Substitutions in a minibinder against a Verrucomicrobiota 3D domain-containing protein

Target, the 3D domain-containing protein (possibly a single domain of it): MENEPGAPGKKNALGTNLKYGTVRSAAADWSKYPVGTKFKIKGLPHTYIVDDYGSALVGTNTIDIYHPTLSTMKKWGTRKAEITVIQWGDWERTLNVLKGRTRYNHTRRMYYAAKAKVESGKVAKN

Starting binder: QSLTEKNVIVDLKTIDLSKAPKEDGGSFEYDVDVTATVDGEPRKAKLFVDLENKNGYTRVTLRVNLIDDDEPDEDFIRPSAYVPN

Predicted starting complex, target first:
Amino acid sequence: MENEPGAPGKKNALGTNLKYGTVRSAAADWSKYPVGTKFKIKGLPHTYIVDDYGSALVGTNTIDIYHPTLSTMKKWGTRKAEITVIQWGDWERTLNVLKGRTRYNHTRRMYYAAKAKVESGKVAKN
Amino acid sequence: QSLTEKNVIVDLKTIDLSKAPKEDGGSFEYDVDVTATVDGEPRKAKLFVDLENKNGYTRVTLRVNLIDDDEPDEDFIRPSAYVPN
Repeated sequence: MENEPGAPGKKNALGTNLKYGTVRSAAADWSKYPVGTKFKIKGLPHTYIVDDYGSALVGTNTIDIYHPTLSTMKKWGTRKAEITVIQWGDWERTLNVLKGRTRYNHTRRMYYAAKAKVESGKVAKN
Repeated sequence: QSLTEKNVIVDLKTIDLSKAPKEDGGSFEYDVDVTATVDGEPRKAKLFVDLENKNGYTRVTLRVNLIDDDEPDEDFIRPSAYVPN
């Protein structure tokens, strides 16, 4: 716990451990899926939580799902999948996290896109 | 929403980690022709591999396109994994 911030490797964008249990980590565009969004993938028993991002995902509907090893992910391949959001994440938390990271192009793009949605009142919520 | 494809399994030996960038934050993408297993049957496919260097780890992200499939390259869900450097 003491070295959680800035620890290398298997940390999500919040600096916490990537999850692979009943709840599993996912990466997405935070302007589309705010941090903490929980969703199901049709046909799979797990709950996924948006707790990460990546530059290639910004501006897309693509979601990356975390696996702890190469061997654990080989069964998935790549699929078009049906998802159902079961709990929308926290837009205020999302903006607060991104606001401190706008020196990077991709996080700045997500920040201003999310900010515009929140200010206009056109955000997905519970 | 689009229908999901059946389980697609690829041989992990086709993932060449030596291509991963050495600099933190670097990324490199390549593709390779593979034989994937789809519902127990071999199918020709193209595997796209994205390798990102993240402070002591390589983040590996995969995308598989079956060669004889006319469906778009639009992927909604991709698997990723972290491999120590």

All structures here are computed rather than measured, as is every verdict on whether a change strengthens, weakens or maintains binding.

Variant 1. Binder Gly26 to Ala is expected to leave affinity about the same. The position lies in the binder's first strand and has no lasting contact with the target as either residue, so the added methyl group probably has nothing to engage. The starting design remains the current lead.

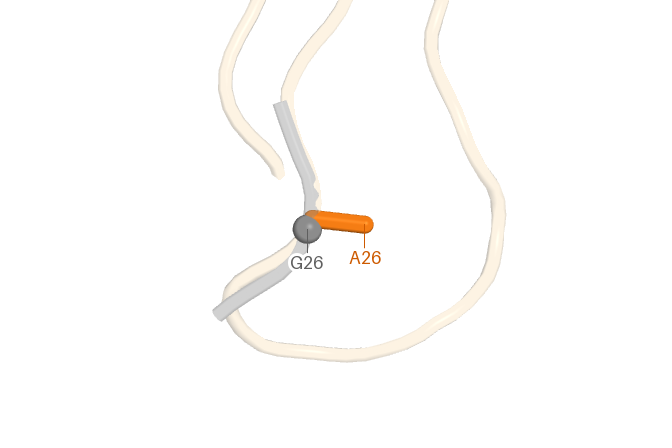
Gly26 to Ala, with no target residue near enough to draw; close-ups show the old side chain in gray, the new in orange and target residues in blue. Here and below, any dashes link polar atoms that lie close in one sampled model; the text counts only contacts that most of the models share.

Variant 2. Binder Ala81 to Val is expected to reduce affinity. In the fourth strand, both side chains rest against the target's His67, Thr69, Leu70 and Met73, but neighboring binder Ser80 loses a backbone hydrogen bond to target His67. Branched valine may be too bulky here, nudging the strand away without reaching any new partner.

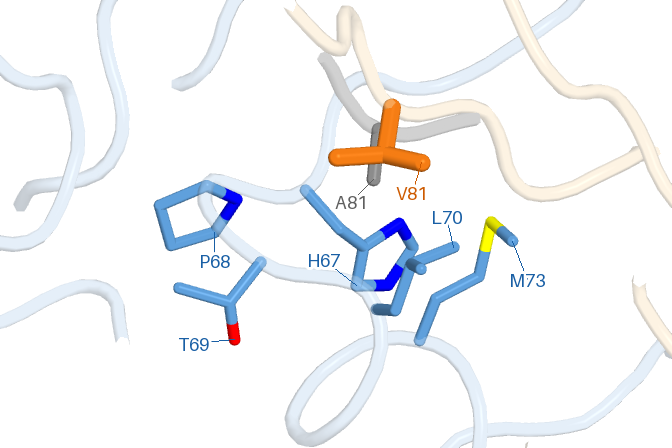
Ala81 to Val, beside target His67, Thr69, Leu70 and Met73.

Variant 3. Together, binder Leu17 to Trp, Phe76 to Ser and Ser80 to Val lower the predicted affinity. Loop residue Trp17 sits more firmly against target Leu70. In the fourth strand, Ser76 gives up the ring's contact with target Lys80. Val80 touches target Asp64 and keeps the backbone pairing, but lacks the hydroxyl that bonded to the backbone of target Ile65. These losses may outweigh the new contacts, though no substitution can be singled out.

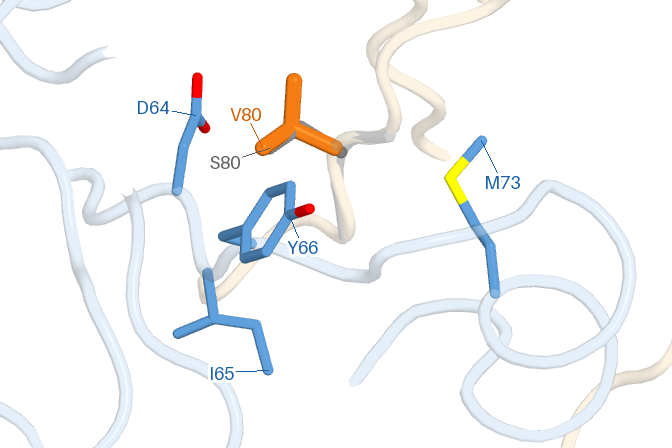
Ser80 to Val, with target Asp64, Ile65, Tyr66 and Met73.

Variant 4. A drop in affinity is expected from binder Pro79 to Ser. The proline, in the fourth strand, lies against target Met73 and Trp76, whereas the serine variant cannot be placed reliably on the target. A small polar group is plausibly a poor substitute for a nonpolar ring beside these hydrophobic side chains.

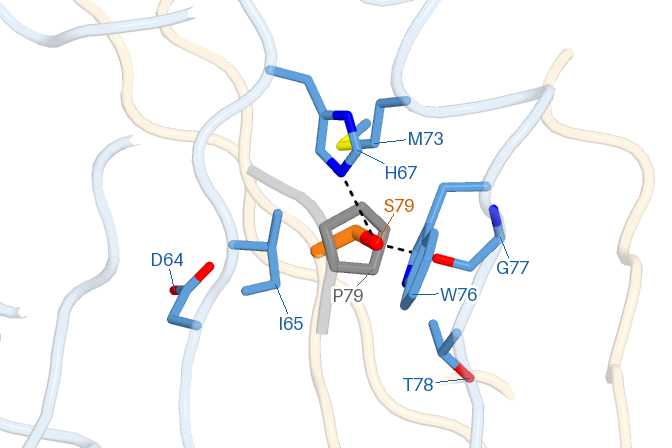
Pro79 to Ser, near target Ile65, His67, Met73 and Trp76.

Variant 5. Binder Tyr57 to Thr, Arg63 to Gln and Pro79 to Asn are expected to reduce affinity sharply. In the current lead, third-strand Tyr57 and Arg63 lean on target Lys10 and Thr78, respectively. The variant's position on the target is uncertain, so its contacts cannot be read. Another polar residue at binder position 79 is suspect, but the two shortened side chains could also contribute.

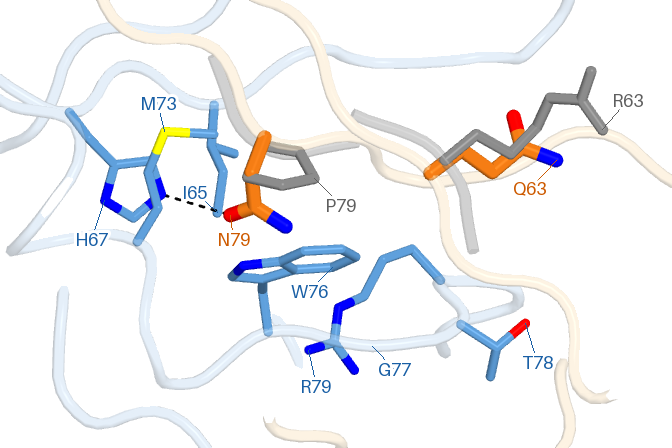
Pro79 to Asn and Arg63 to Gln, with target Met73, Trp76 and Thr78.

Variant 6. With binder Ile9 to Trp, Val64 to Tyr and Tyr82 to Trp, predicted affinity hardly moves. Loop position 9 stays clear of the target. Third-strand Tyr64 trades a backbone hydrogen bond to target Thr78 for nonpolar contact with it. Fourth-strand Trp82 keeps the tyrosine's partners, target Lys10, Leu18 and Tyr66, and adds backbone pairing with target His67. Binder Arg59 loses its salt bridge to target Asp64. Gains and losses may cancel, and the current lead stands.

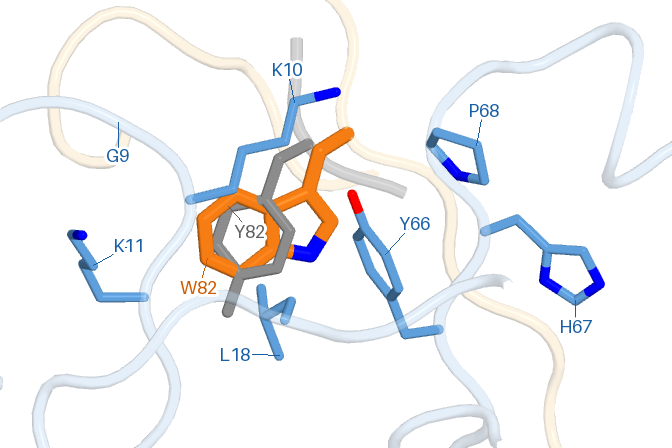
Tyr82 to Trp, among target Lys10, Leu18, Tyr66 and His67.

Variant 7. A large loss of affinity is expected for binder Gln1 to Met, Val60 to Ile and Ala81 to Val. No dependable complex emerges. Terminal Gln1 had hydrogen-bonded to the backbone of target Ile83, and third-strand Val60 had touched target Leu70 and Met73. Val81 alone was less damaging, so the other substitutions probably add to the cost, perhaps by crowding the same target helix from position 60.

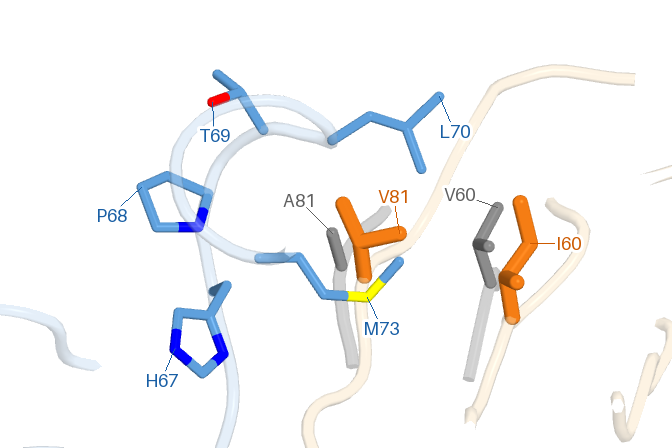
Ala81 to Val and Val60 to Ile, around target Leu70 and Met73.

Variant 8. Binder Gln1 to Arg, Leu12 to Met and Arg78 to Asn are expected to reduce affinity. Arg1 only grazes target Glu82 and loses the bond to target Ile83. Loop residue Met12 leaves target Leu70 and just brushes target Lys74. Fourth-strand Asn78 keeps its backbone pairing but loses both the salt bridge and the close contact with target Asp64. Binder Phe76 and Ser80 also lose hydrogen bonds, suggesting a looser strand despite some new contacts nearby.

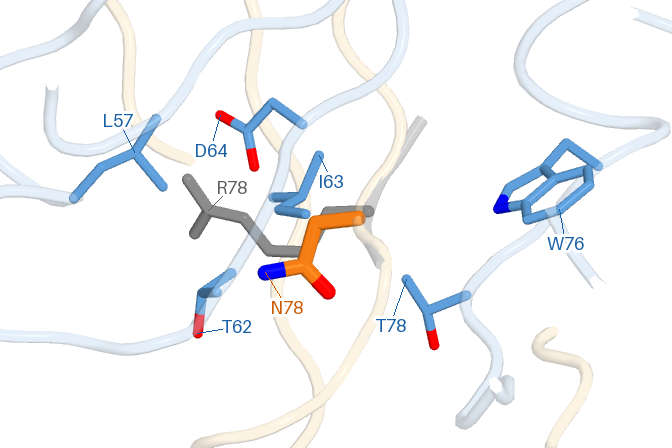
Arg78 to Asn, beside target Thr62, Ile63 and Asp64.

Variant 9. Predicted affinity falls with binder Ile15 to Phe, Arg63 to His and Phe76 to Tyr. Loop residue Phe15 gains contact with target Leu70 and Met73, and Tyr76 with target Thr62. However, His63 scarcely reaches target Thr78, and binder Ile77 loses touch with target Ile41. The larger rings may disturb the seating of Ile77, although the shorter residue at 63 could equally be responsible.

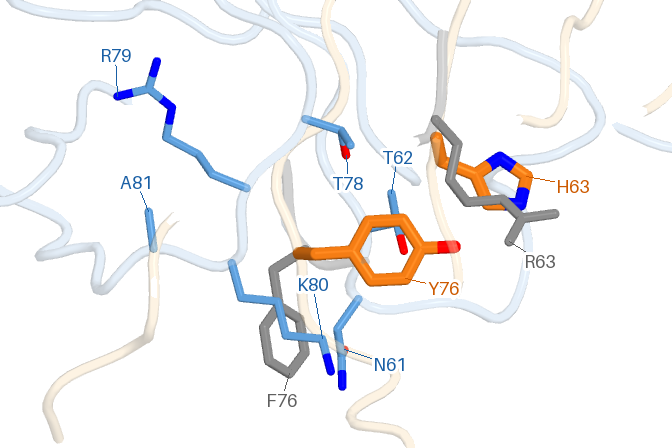
Phe76 to Tyr and Arg63 to His, with target Thr62, Thr78 and Lys80.

Variant 10. On its own, binder Ala81 to Gln is expected to reduce affinity greatly. The alanine's fit against target His67, Thr69, Leu70 and Met73 gives way to a binding arrangement too uncertain to interpret. Taken with the valine result, this suggests a tight site that suits a methyl group and is especially hostile to a long polar side chain.

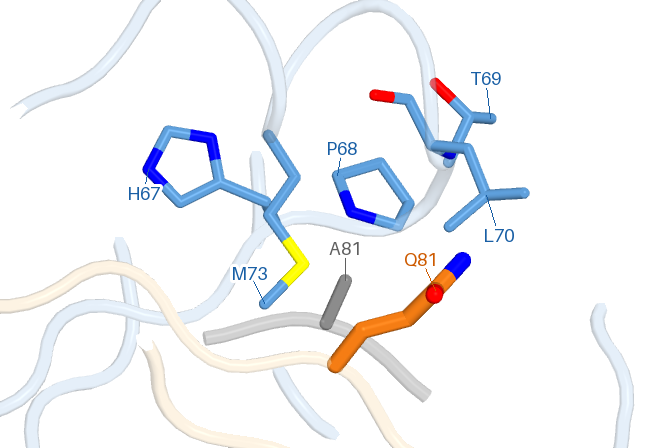
Ala81 to Gln, facing target His67, Thr69, Leu70 and Met73.

Variant 11. For binder Leu3 to Val, Phe76 to Gln and Ile77 to Gly, the expected loss of affinity is severe, and the variant has no trustworthy placement. Leu3 had only skimmed target Lys80, which Phe76 also touched. Fourth-strand Ile77 had nestled among target Ile41, Ile63, Ile65, Trp76 and Ala81. Emptying that hydrophobic pocket is the likeliest cause, though it is not tested separately.

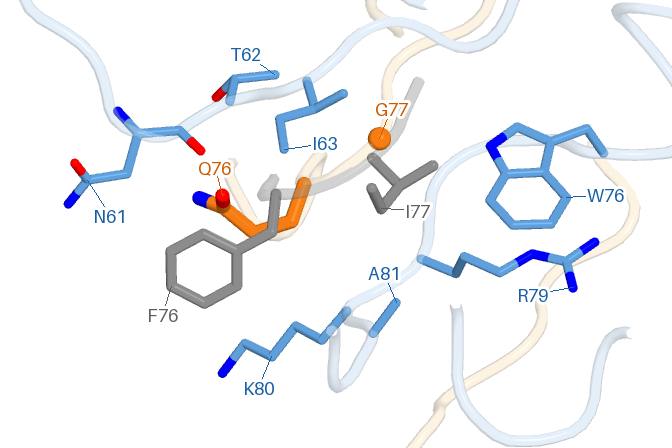
Ile77 to Gly and Phe76 to Gln, near target Ile63, Trp76, Lys80 and Ala81.

Variant 12. Binder Val83 to Leu is expected to reduce affinity. Both residues, late in the fourth strand, touch target Leu70, but binder Ala81 now loses its own contact with that leucine. The longer side chain may prop the strand away from the helix. New contacts elsewhere, including a salt bridge from binder Asp69 to target Arg79, apparently do not compensate.

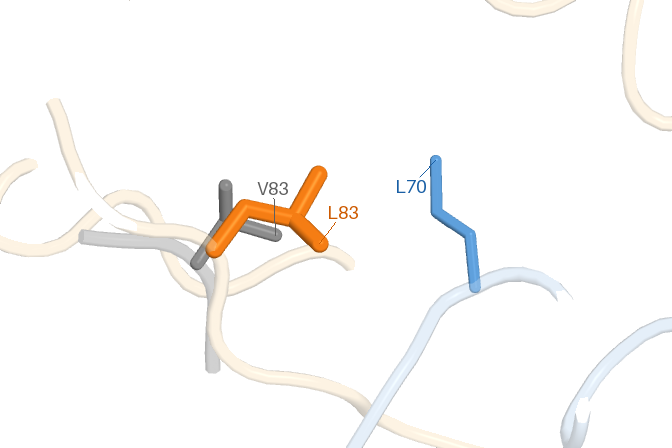
Val83 to Leu, against target Leu70.

Variant 13. Binder Ile9 to Glu, Asp24 to Val and Asp75 to Leu, all in loops, are expected to enhance affinity. Glu9 makes only glancing contact with target Lys74, as does Val24 with target Pro5 and Gly6. Asp75 had hardly reached target Thr62, whereas Leu75 settles against target Asn61, Ile63 and Ile83. Covering this largely nonpolar patch is the most plausible source of the shared gain. Binder Arg59 also switches its salt bridge from target Asp64 to Asp52. This variant becomes the current lead.

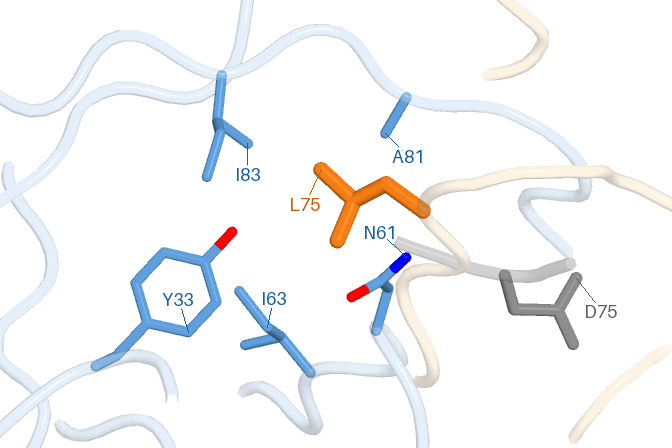
Asp75 to Leu, with the old binder overlaid on the new pose, near target Asn61, Ile63 and Ile83.

Variant 14. Lower affinity is predicted for binder Pro79 to Gly. Without the ring, contact with target Met73 and Trp76 becomes faint, and binder Ser80 loses its hydrogen bond to the backbone of target Ile65. Binder Arg59 swings back to target Asp64. With these neighboring residues, proline probably provides useful filling and backbone restraint.

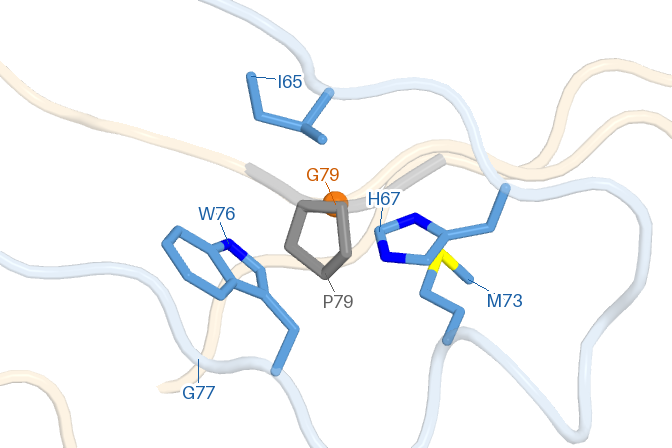
Pro79 to Gly, with target Ile65, His67, Met73 and Trp76.

Variant 15. Binder Phe76 to Leu, Arg78 to Ile and Pro79 to Gly are expected to enhance affinity substantially. Leu76 extends the backbone pairing to target Asn61 and touches target Thr78 and Lys80. Ile78 forfeits the salt bridge to target Asp64 but lies against target Thr62, Asp64 and Thr78. Binder Arg59 now bridges target Asp52 and Asp64, and binder Asp69 pairs with target Lys80.

Gly79 still makes only light contacts and was unfavorable alone, so the gain presumably comes from the other two substitutions or from the combination. Isoleucine favors strand geometry, and glycine may let the remodeled strand settle. All three carry forward in the new current lead.

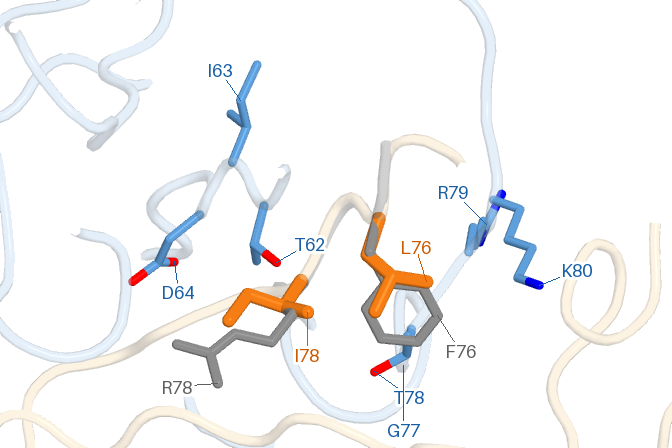
Arg78 to Ile and Phe76 to Leu, along target Thr62, Asp64, Thr78 and Lys80.

Variant 16. Binder Gly26 to Ala, now in this background, is again expected to have little effect on affinity. The residue still forms no persistent target contact. Binder Lys6 picks up target Lys80 and binder Val60 picks up target Met73, with no evident benefit. The current lead keeps glycine.

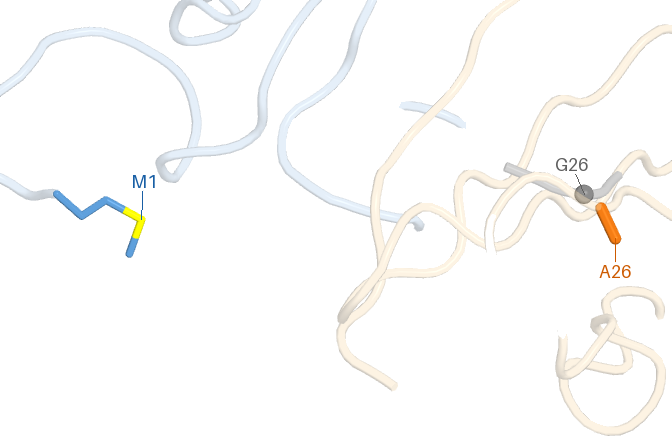
Gly26 to Ala, with target Met1.

Variant 17. A gain in affinity is expected from binder Val10 to Pro. The valine only brushed target Lys74, and the proline has no stable contact at all. Instead, binder Gln1 and Leu3 form backbone hydrogen bonds with target Lys80 and Thr78, while binder Ser2 meets target Arg79. Proline may restrain the loop so that the N-terminus lies along the target. This variant takes over as the current lead.

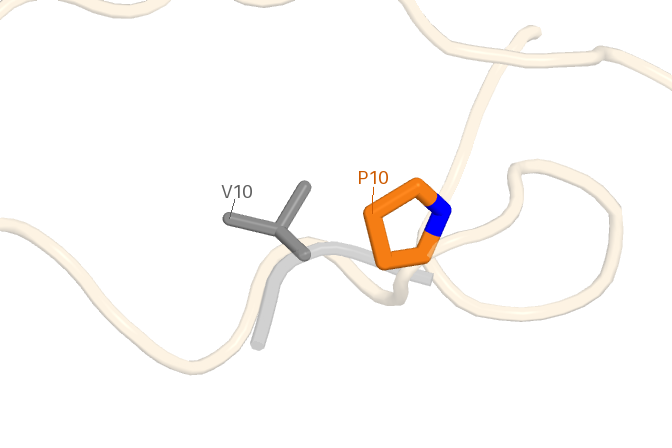
Val10 to Pro, with the old binder overlaid on the new pose and no target residue near enough to draw.

Variant 18. Binder Val60 to Ile, Leu75 to Phe and Leu76 to Lys are expected to reduce affinity. Ile60 holds target Leu70 only loosely, Phe75 loses the leucine's contacts with target Ile63 and Ile83, and Lys76 no longer pairs with target Asn61. The binder shifts, and binder Asn7 and Val8 engage the target in place of the first three residues. The ring may fit the patch poorly, and lysine may be unwelcome beside target Lys80, but their effects are not separable.

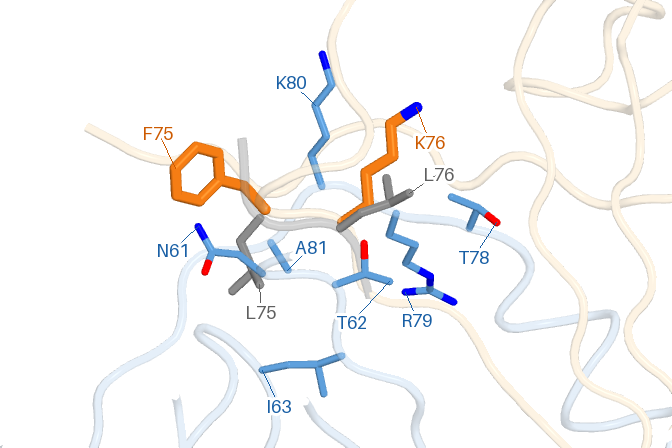
Leu76 to Lys and Leu75 to Phe, near target Asn61, Ile63 and Lys80.

Variant 19. Predicted affinity is essentially preserved by binder Lys54 to Arg. This loop residue exchanges backbone pairing with target Gly9 for a salt bridge to target Asp52 and a hydrogen bond to the backbone of target Tyr53. Small contacts come and go elsewhere. The trade appears even, and the current lead keeps lysine.

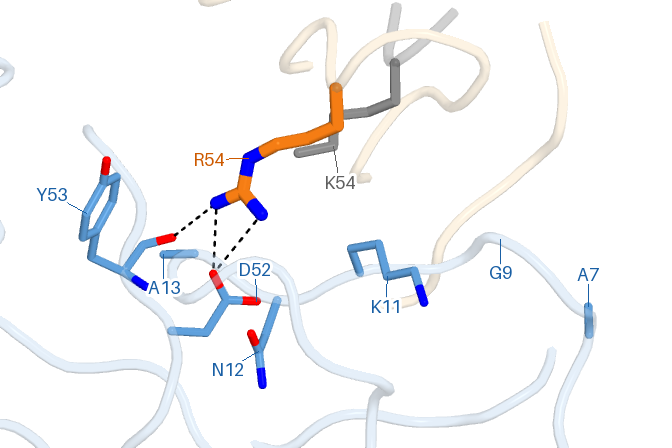
Lys54 to Arg, with target Gly9, Asp52 and Tyr53.

The best design overall is variant 17, which carries Ile9 to Glu, Val10 to Pro, Asp24 to Val, Asp75 to Leu, Phe76 to Leu, Arg78 to Ile and Pro79 to Gly. Its interface is modeled with confidence, and its predicted affinity is far above that of the starting binder.

Final binder: QSLTEKNVEPDLKTIDLSKAPKEVGGSFEYDVDVTATVDGEPRKAKLFVDLENKNGYTRVTLRVNLIDDDEPDELLIIGSAYVPN

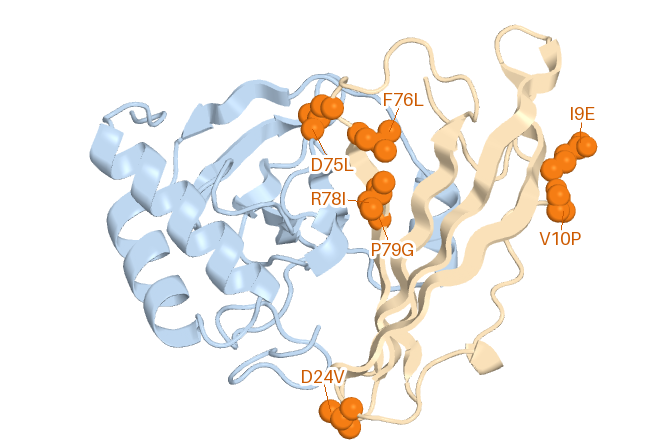
The whole final complex, with the target in pale blue, the binder in pale orange and side chains that differ from the start as orange spheres.

For this target, the predictions favor a binder whose fourth strand pairs backbone to backbone along target Asn61 to His67. They favor aliphatic side chains at binder positions 75 to 78: leucine on the patch at target Ile63 and Ile83, leucine next to it, isoleucine in the pocket by target Ile41, Ile65 and Trp76, and isoleucine across target Thr62 and Asp64. Most of this support comes from combined substitutions.

Farther along the binder, they favor a hydrogen-bonding Ser80, a small Ala81, an aromatic residue at 82 and compact valines at 60 and 83 against target Leu70. Around this core, the preferred design sets binder Arg59 against target Asp52 and Asp64 and acidic loop residues against target Lys80, while binder Pro10 appears to help the N-terminus pair with the target.

The predictions argue against enlarging binder position 81 or 83, stripping the side chain from 77, and placing polar residues at 79, where glycine is favored only alongside Leu76 and Ile78.